# Designing an antibody against the protein activator of EIF2AK2

An isoleucine ends the target chain, just beyond a helix, and side chains from the antibody's heavy chain cluster around it. The light chain lies across the same helix and the neighboring strands. The target is the protein activator of interferon-induced protein kinase EIF2AK2, possibly just one domain of it.

Target: MQSTPFSGFCSLGKMITAKPGKTPIQVLHEYGMKTKNIPVYECERSDVQIHVPTFTFRVTVGDITCTGEGTSKKLAKHRAAEAAIHILKANASI

Starting antibody Fv: VH: EVQLQQSGPELVKPGASVKISCKASGYTITNHFMNWVKQSHGKNLEWIGLINPARGRTRYNQKFKGKATLTVDKSSRTAYMELLSLTSEDSAVYYCARDKNHSYVFDVWGAGTTVTVSS VL: DIQMTQTTSSLSASLGDRVTISCRASQDILFLLHWYQQKPDGTVNLLIFYARRLGSGVPSRFSGSGSGTDYSLTISNLEQEDIATYFCQQVLSVPLTFGGGTKLEIK

Computed backbone of the complex, before any changes:
Amino acid sequence: MQSTPFSGFCSLGKMITAKPGKTPIQVLHEYGMKTKNIPVYECERSDVQIHVPTFTFRVTVGDITCTGEGTSKKLAKHRAAEAAIHILKANASI
Amino acid sequence: EVQLQQSGPELVKPGASVKISCKASGYTITNHFMNWVKQSHGKNLEWIGLINPARGRTRYNQKFKGKATLTVDKSSRTAYMELLSLTSEDSAVYYCARDKNHSYVFDVWGAGTTVTVSS
Amino acid sequence: DIQMTQTTSSLSASLGDRVTISCRASQDILFLLHWYQQKPDGTVNLLIFYARRLGSGVPSRFSGSGSGTDYSLTISNLEQEDIATYFCQQVLSVPLTFGGGTKLEIK
């Protein structure tokens, strides 16, 4: 990859936020494909064996690791991706 | 081995300026943001802002725009914060803190620099 | 600005106790919350990041919990070295903001 994946076209910050109708997981995936930092999701903890299910997922994108929780795996992954997007968007201008 | 060495205490008069330093060692400074934090009266922590040493770009807490200026000298691996037009409200301990790989996790802190503004 | 509230400013506990310190955000912060320990000499250490992840070299008696607006730091089996002030911090949005701190003393 060249020094800037989107040189002369679209800023990474605009790409991470610009797609109405896309889920945070889709937005993060597209960002990862363009920056060659594919998101990796790992189940960190699950409390299904005792009471109401709670899933915790960790997403790693480059050097950033974020966590999300939910009553389903999909919701937990969704929230982890949301957190990562906030960090990545904040970094785009600096 | 990762260390942030801050300059010593400063006693300054109202209206003056002060520039405090934070020398980084044991890591590649361009891979991490450098943050600055104010601690008033040994308790309240306030984030002042950050600088990306790779690009020189900064982000400030709006409260500190016009008060604080963040710079970095890559060759000496030293970050600086200059405080302008000092008043007694600027008396505090100031910390630099390394941001873990641009993640906003302050994983290494300096020991702090005490600034005392007295007339 | 996102306000972080630690309603307990000071608490005392005995060696070996389990202690829980609370932190509340003025809005959902999506687990973007860290815990720091400030020793009496002013030394600041990262304890927990992203609500639940243990910082490097931090003893496992420290743990983080919570979600949404309500988060907690738990210290199990309290030790003398845990005398410190504990701060939470949100990093969802600028300005990054800290709670007011909770000072822990051993009685």

All structures and changes in binding here come from calculation, not experiment. Numbering runs sequentially along each chain. Antibody residues are marked heavy or light, and unmarked residues belong to the target. Each mutant is compared with the parent, the best design so far.

## Heavy R57K

Q: What happens when lysine replaces heavy Arg57 in CDR-H2?

A: The substitution is predicted to be harmless. Arginine hydrogen-bonds to the Ser93 backbone and rests against the terminal Ile94. Lysine keeps only the packing, so that bond appears dispensable. The parent stays.

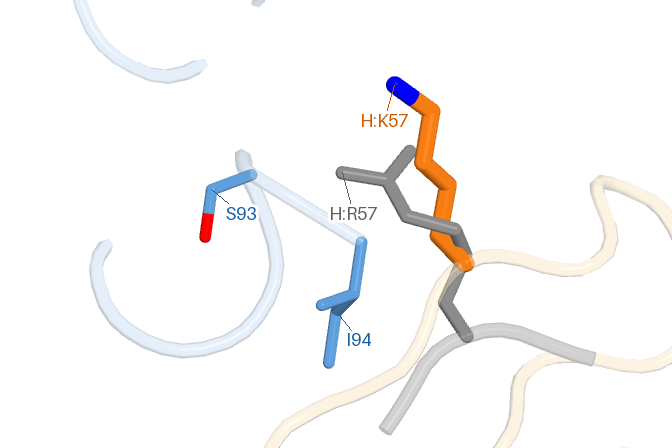
Heavy R57K beside Ser93 and Ile94, with the old side chain gray, the new one orange and target residues blue. The close-ups each come from a single predicted structure, whose polar contacts are dashed; some don't hold up in repeat predictions, and the text doesn't count them.

## Light F31V

Q: How does valine compare with light Phe31 in CDR-L1?

A: Predicted affinity holds about level. The ring covers Thr67, Gly68 and Glu69 on a strand, while valine only grazes the first two. Aromatic packing seems to add little on this polar stretch, and phenylalanine remains.

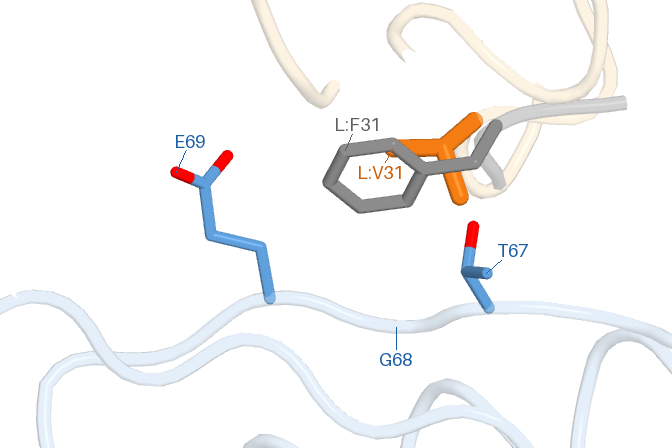
Light F31V with Thr67, Gly68 and Glu69.

## Light L92F

Q: What does a ring do in place of light Leu92 in CDR-L3?

A: The calculation has no real preference. Both side chains lean on His86 in the helix, and the larger one finds no new partner. Leucine is kept.

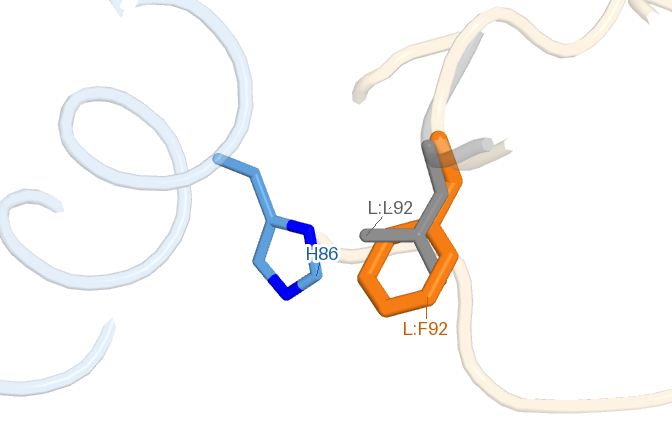
Light L92F next to His86.

## Heavy R55K

Q: What follows from exchanging heavy Arg55 in CDR-H2 for lysine?

A: This is expected neither to help nor to hurt. Arginine packs against Ile94 and hydrogen-bonds to its backbone, whereas lysine hardly reaches it. The other side chains around Ile94 may suffice. The parent is unchanged.

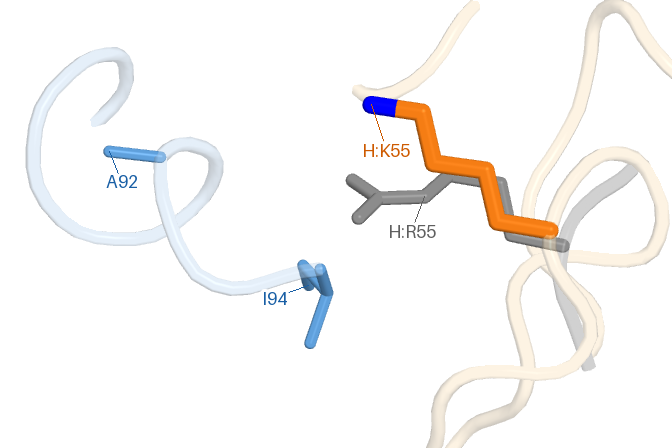
Heavy R55K near Ala92 and Ile94.

## Heavy Y104G

Q: How does the design respond when heavy Tyr104 in CDR-H3 becomes glycine?

A: The modelled interface fares about the same. Tyrosine's packing on Ile87 and Ala90 disappears, along with its hydrogen bond to Asn91. However, heavy Ser103 now meets Ile87, and heavy Asn101 and His102 hydrogen-bond to Asp63, which may compensate. Tyrosine stays.

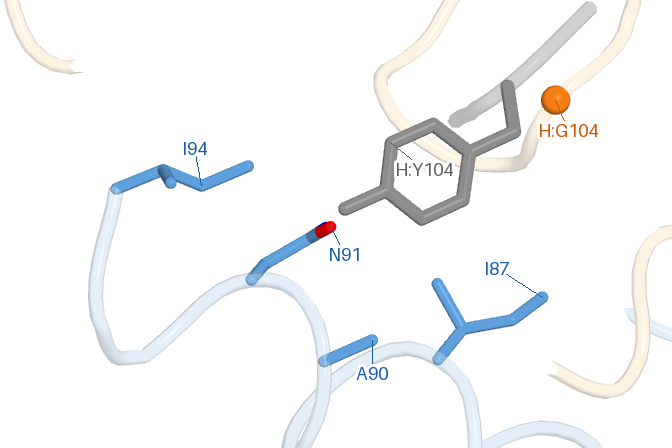
Heavy Y104G with Ile87, Ala90, Asn91 and Ile94.

## Heavy Y104F, light F31Y and light V91H

Q: What comes of heavy Y104F, light F31Y and light V91H together?

A: The combination is strongly disfavored by the calculation and is dropped. In the parent, heavy Tyr104 contacts the helix, light Phe31 covers the strand, and light Val91 in CDR-L3 has no lasting target contact. The mutant cannot be placed reliably on the target, so there are no new contacts to explain the result, and no single substitution can be blamed.

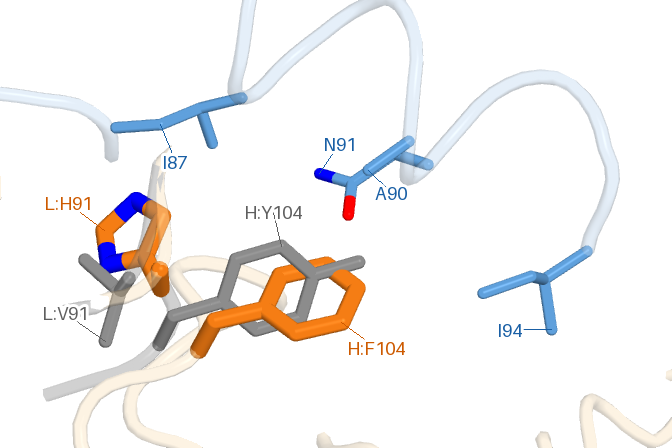
Heavy Y104F and light V91H with Ile87, Ala90, Asn91 and Ile94.

## Heavy F33Y

Q: What is the effect of adding a hydroxyl to heavy Phe33 in CDR-H1?

A: Predicted affinity rises. Tyrosine preserves the ring's packing against Asn91 and Ile94 and adds a hydrogen bond to Asn91. It probably suits this spot because it serves both a polar amide and a hydrophobic neighbor. This mutant becomes the parent.

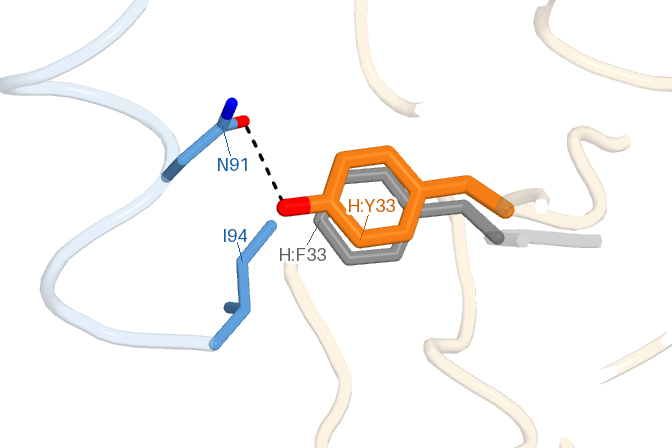
Heavy F33Y beside Asn91 and Ile94.

## Heavy H102R

Q: How does arginine fare at heavy His102 in CDR-H3?

A: It is predicted to make little difference. Either residue hydrogen-bonds to Asn91 through its own backbone, which may explain the indifference to the side chain. Histidine is retained.

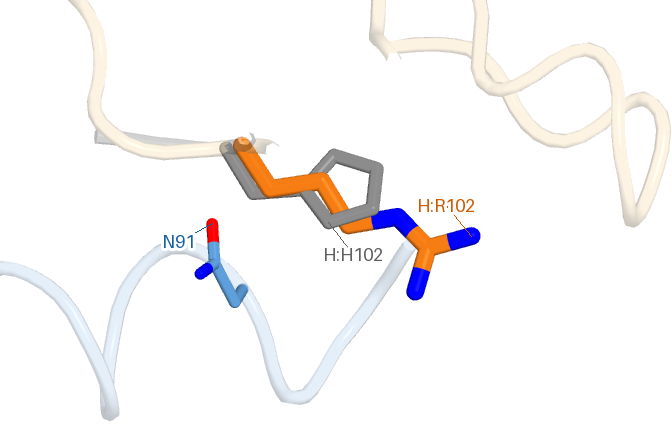
Heavy H102R next to Asn91.

## Light R53K

Q: What happens if light Arg53 in CDR-L2 becomes lysine?

A: The calculation rates the two about equally. Arginine forms a salt bridge with Glu44 but also sits near the positive Arg58. Lysine only brushes these residues, Thr65 and Thr67, so lost attraction and eased repulsion may cancel. Arginine stays.

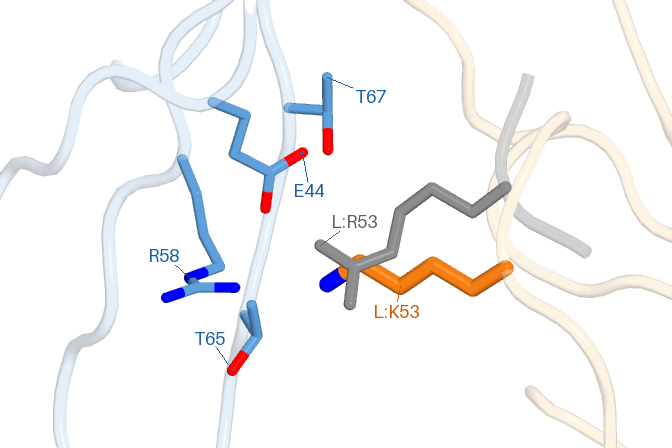
Light R53K with Glu44, Arg58, Thr65 and Thr67.

## Heavy Y33T

Q: Threonine also carries a hydroxyl, so how does it compare with heavy Tyr33?

A: The modelled interface deteriorates sharply. Threonine loses both the bond and the packing with Asn91 and scarcely reaches Ile94, while heavy Arg55 also stops packing on Ile94. The ring's bulk and reach seem to matter more than a hydroxyl alone. Tyrosine remains.

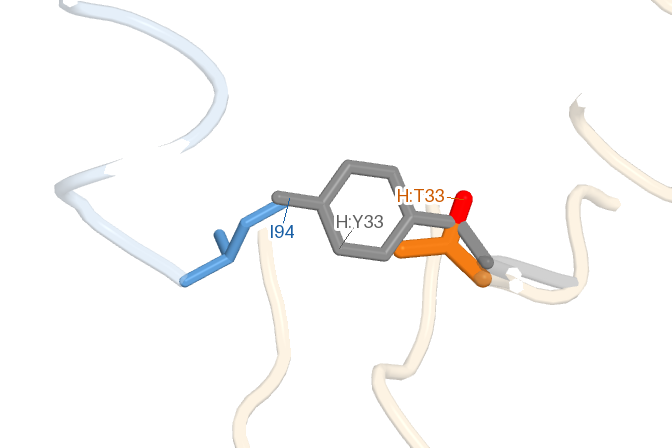
Heavy Y33T near Ile94, with the old binder laid onto the new pose.

## Light F31R

Q: What does a positive charge do in place of light Phe31?

A: It is expected to help. Phenylalanine only lies against Gly68 and Glu69 in this parent. Arginine keeps the Gly68 contact, hydrogen-bonds to Thr67 and forms a salt bridge with Glu69, although light Arg52 loses its own bridge there. Since valine was neutral, the gain likely comes from matching the strand's polar chemistry. Arginine is carried forward.

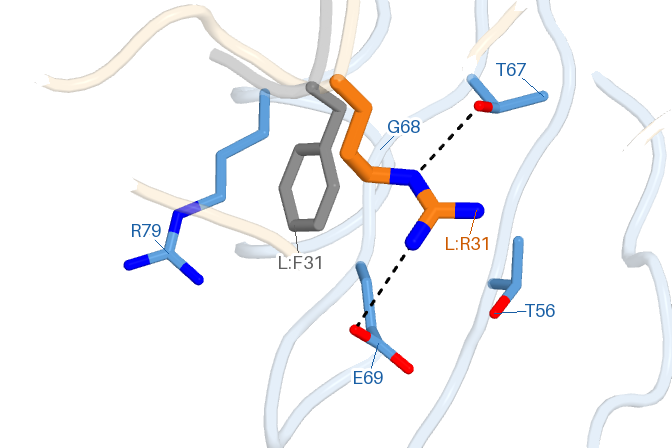
Light F31R with Thr56, Thr67, Gly68, Glu69 and Arg79.

## Heavy N101V, light Y50N and light P95S

Q: What results from combining heavy N101V, light Y50N and light P95S?

A: The modelled interface improves. In CDR-L2, light Asn50 trades tyrosine's packing on Thr65 and Cys66 for a hydrogen bond to the Thr65 backbone, a natural role for an amide beside a strand. Heavy Val101 rests on Asp63 as asparagine did, and light position 95 in CDR-L3 still makes no steady contact. Heavy Arg59 gains packing on Ala90. Credit cannot be assigned to any one substitution, and all three enter the parent.

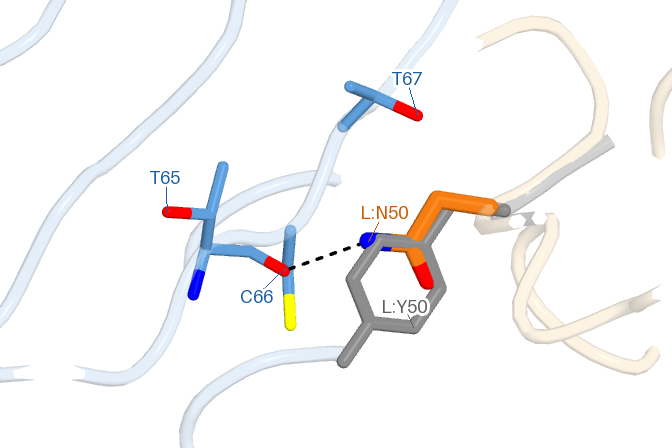
Light Y50N beside Thr65, Cys66 and Thr67.

## Light L32F

Q: How does phenylalanine perform at light Leu32 in CDR-L1?

A: Predicted affinity falls steeply. Leucine fits against Ala83 and Ile87. The ring touches His86 as well, but the antibody shifts, pulling light Leu30 off Glu82 and Ala83 and costing heavy Arg59 its packing on Ala90. The space beside the helix seems too tight for a ring, and leucine stays.

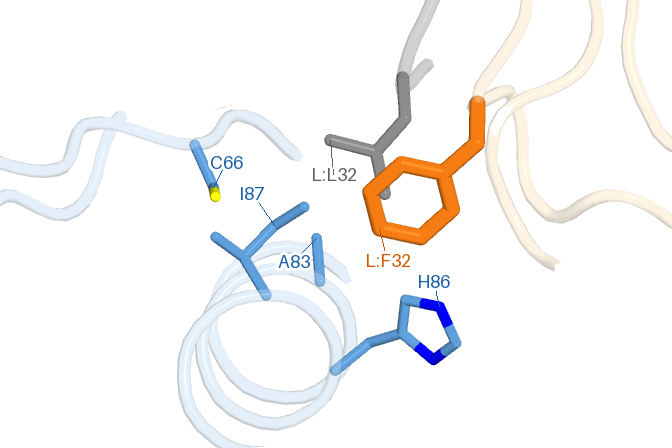
Light L32F with Cys66, Ala83, His86 and Ile87.

## Heavy V101S

Q: What changes when serine replaces heavy Val101 in CDR-H3?

A: The substitution is predicted to be neutral. Serine keeps valine's contact with Asp63 and hydrogen-bonds to its backbone, and heavy His102 also bonds to Asp63. Heavy Arg59 loses its Ala90 packing and Ser93 bond, perhaps offsetting those gains. Valine is kept.

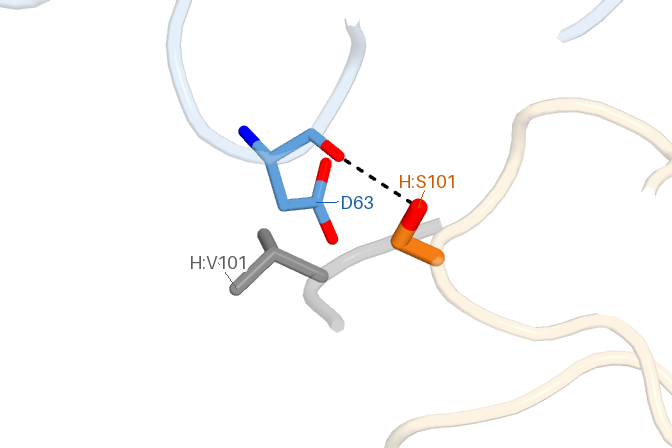
Heavy V101S next to Asp63.

## Heavy R55N, R57K and V101S

Q: How do heavy R55N, R57K and V101S behave together?

A: Predicted affinity hardly moves. Heavy Asn55 gives up arginine's bond to Ile94 and most of its contact, while heavy Lys57 still packs there. Heavy Ser101 and His102 again hydrogen-bond to Asp63. This agrees with the tolerance each position shows alone, and the parent stands.

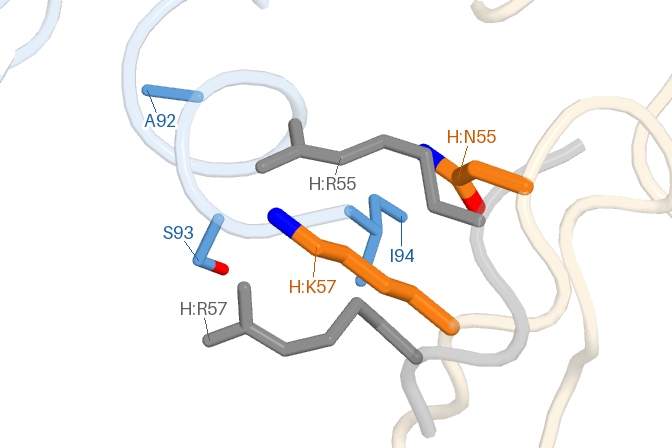
Heavy R57K and R55N with Ala92, Ser93 and Ile94.

## Heavy Y104F, light R31N and light V91G

Q: What is the combined effect of heavy Y104F, light R31N and light V91G?

A: The set is predicted to be harmless but no better, and it is not adopted. Heavy Phe104 loses Asn91 but packs on Ile87, Ala90 and Ile94. Light Asn31 hydrogen-bonds to Thr67 and Glu69, and the Glu69 salt bridge returns to light Arg52. Light Gly91 loses valine's faint touch on Ile87.

Elsewhere, light Asp28 pairs with Arg79 and heavy Arg59 leaves Ala90, so gains and losses may balance. Heavy Y104F is evidently tolerable in some settings.

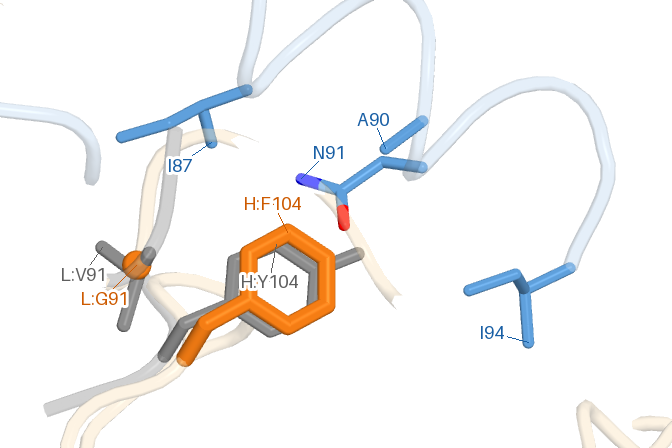
Heavy Y104F and light V91G with Ile87, Ala90, Asn91 and Ile94.

## Heavy H102R in the current parent

Q: What does heavy H102R do now that neighboring position 101 is valine?

A: Again the calculation favors neither residue. The backbone hydrogen bond to Asn91 persists, and arginine adds no contact. Histidine stays.

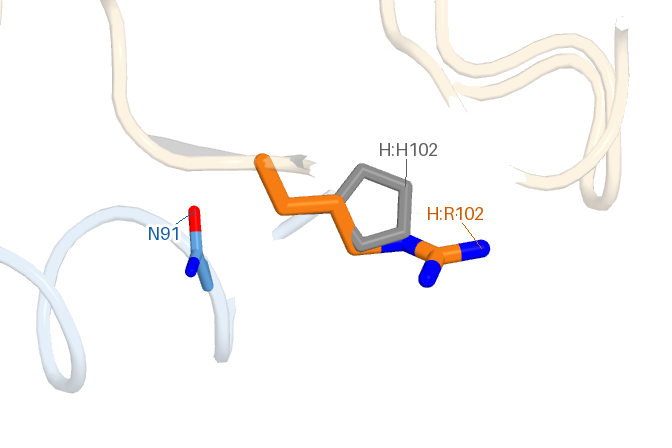
Heavy H102R beside Asn91.

## What the target wants

The best design carries heavy F33Y and N101V with light F31R, Y50N and P95S. Its modelled interface is confident, and it is strongly favored over the start by the calculation.

Final design: VH: EVQLQQSGPELVKPGASVKISCKASGYTITNHYMNWVKQSHGKNLEWIGLINPARGRTRYNQKFKGKATLTVDKSSRTAYMELLSLTSEDSAVYYCARDKVHSYVFDVWGAGTTVTVSS VL: DIQMTQTTSSLSASLGDRVTISCRASQDILRLLHWYQQKPDGTVNLLIFNARRLGSGVPSRFSGSGSGTDYSLTISNLEQEDIATYFCQQVLSVSLTFGGGTKLEIK

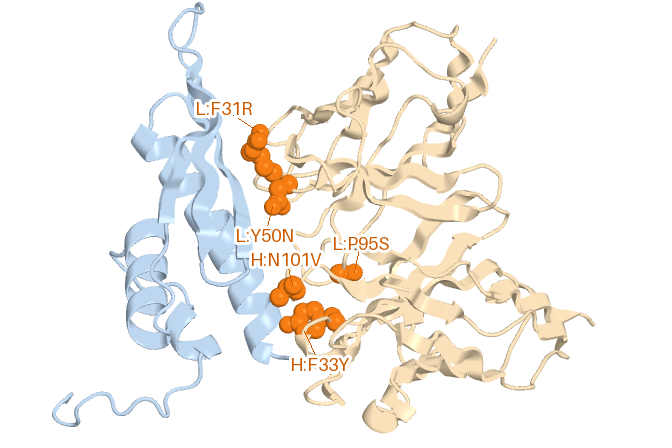
The final complex, with the target pale blue, the binder pale orange and side chains that differ from the start as orange spheres.

At the helix end, the predictions favor an aromatic ring at heavy 33, preferably tyrosine, to cover Asn91 and Ile94 and hydrogen-bond to Asn91. Heavy Leu50, Asn52 and Arg59 help enclose Ile94, though they are never varied. Along the helix, leucine is preferred at light 32, against Ala83 and Ile87.

On the strand, the predictions favor polar partners: arginine at light 31 for Thr67 and Glu69, and possibly asparagine at light 50 for the Thr65 backbone, though that is tested only in combination. Heavy 55, 57, 101, 102 and 104 and light 53 and 92 tolerate the single substitutions tried.

The calculation argues against shrinking heavy 33 to threonine, crowding light 32 with a ring, or combining heavy Y104F with light F31Y and V91H.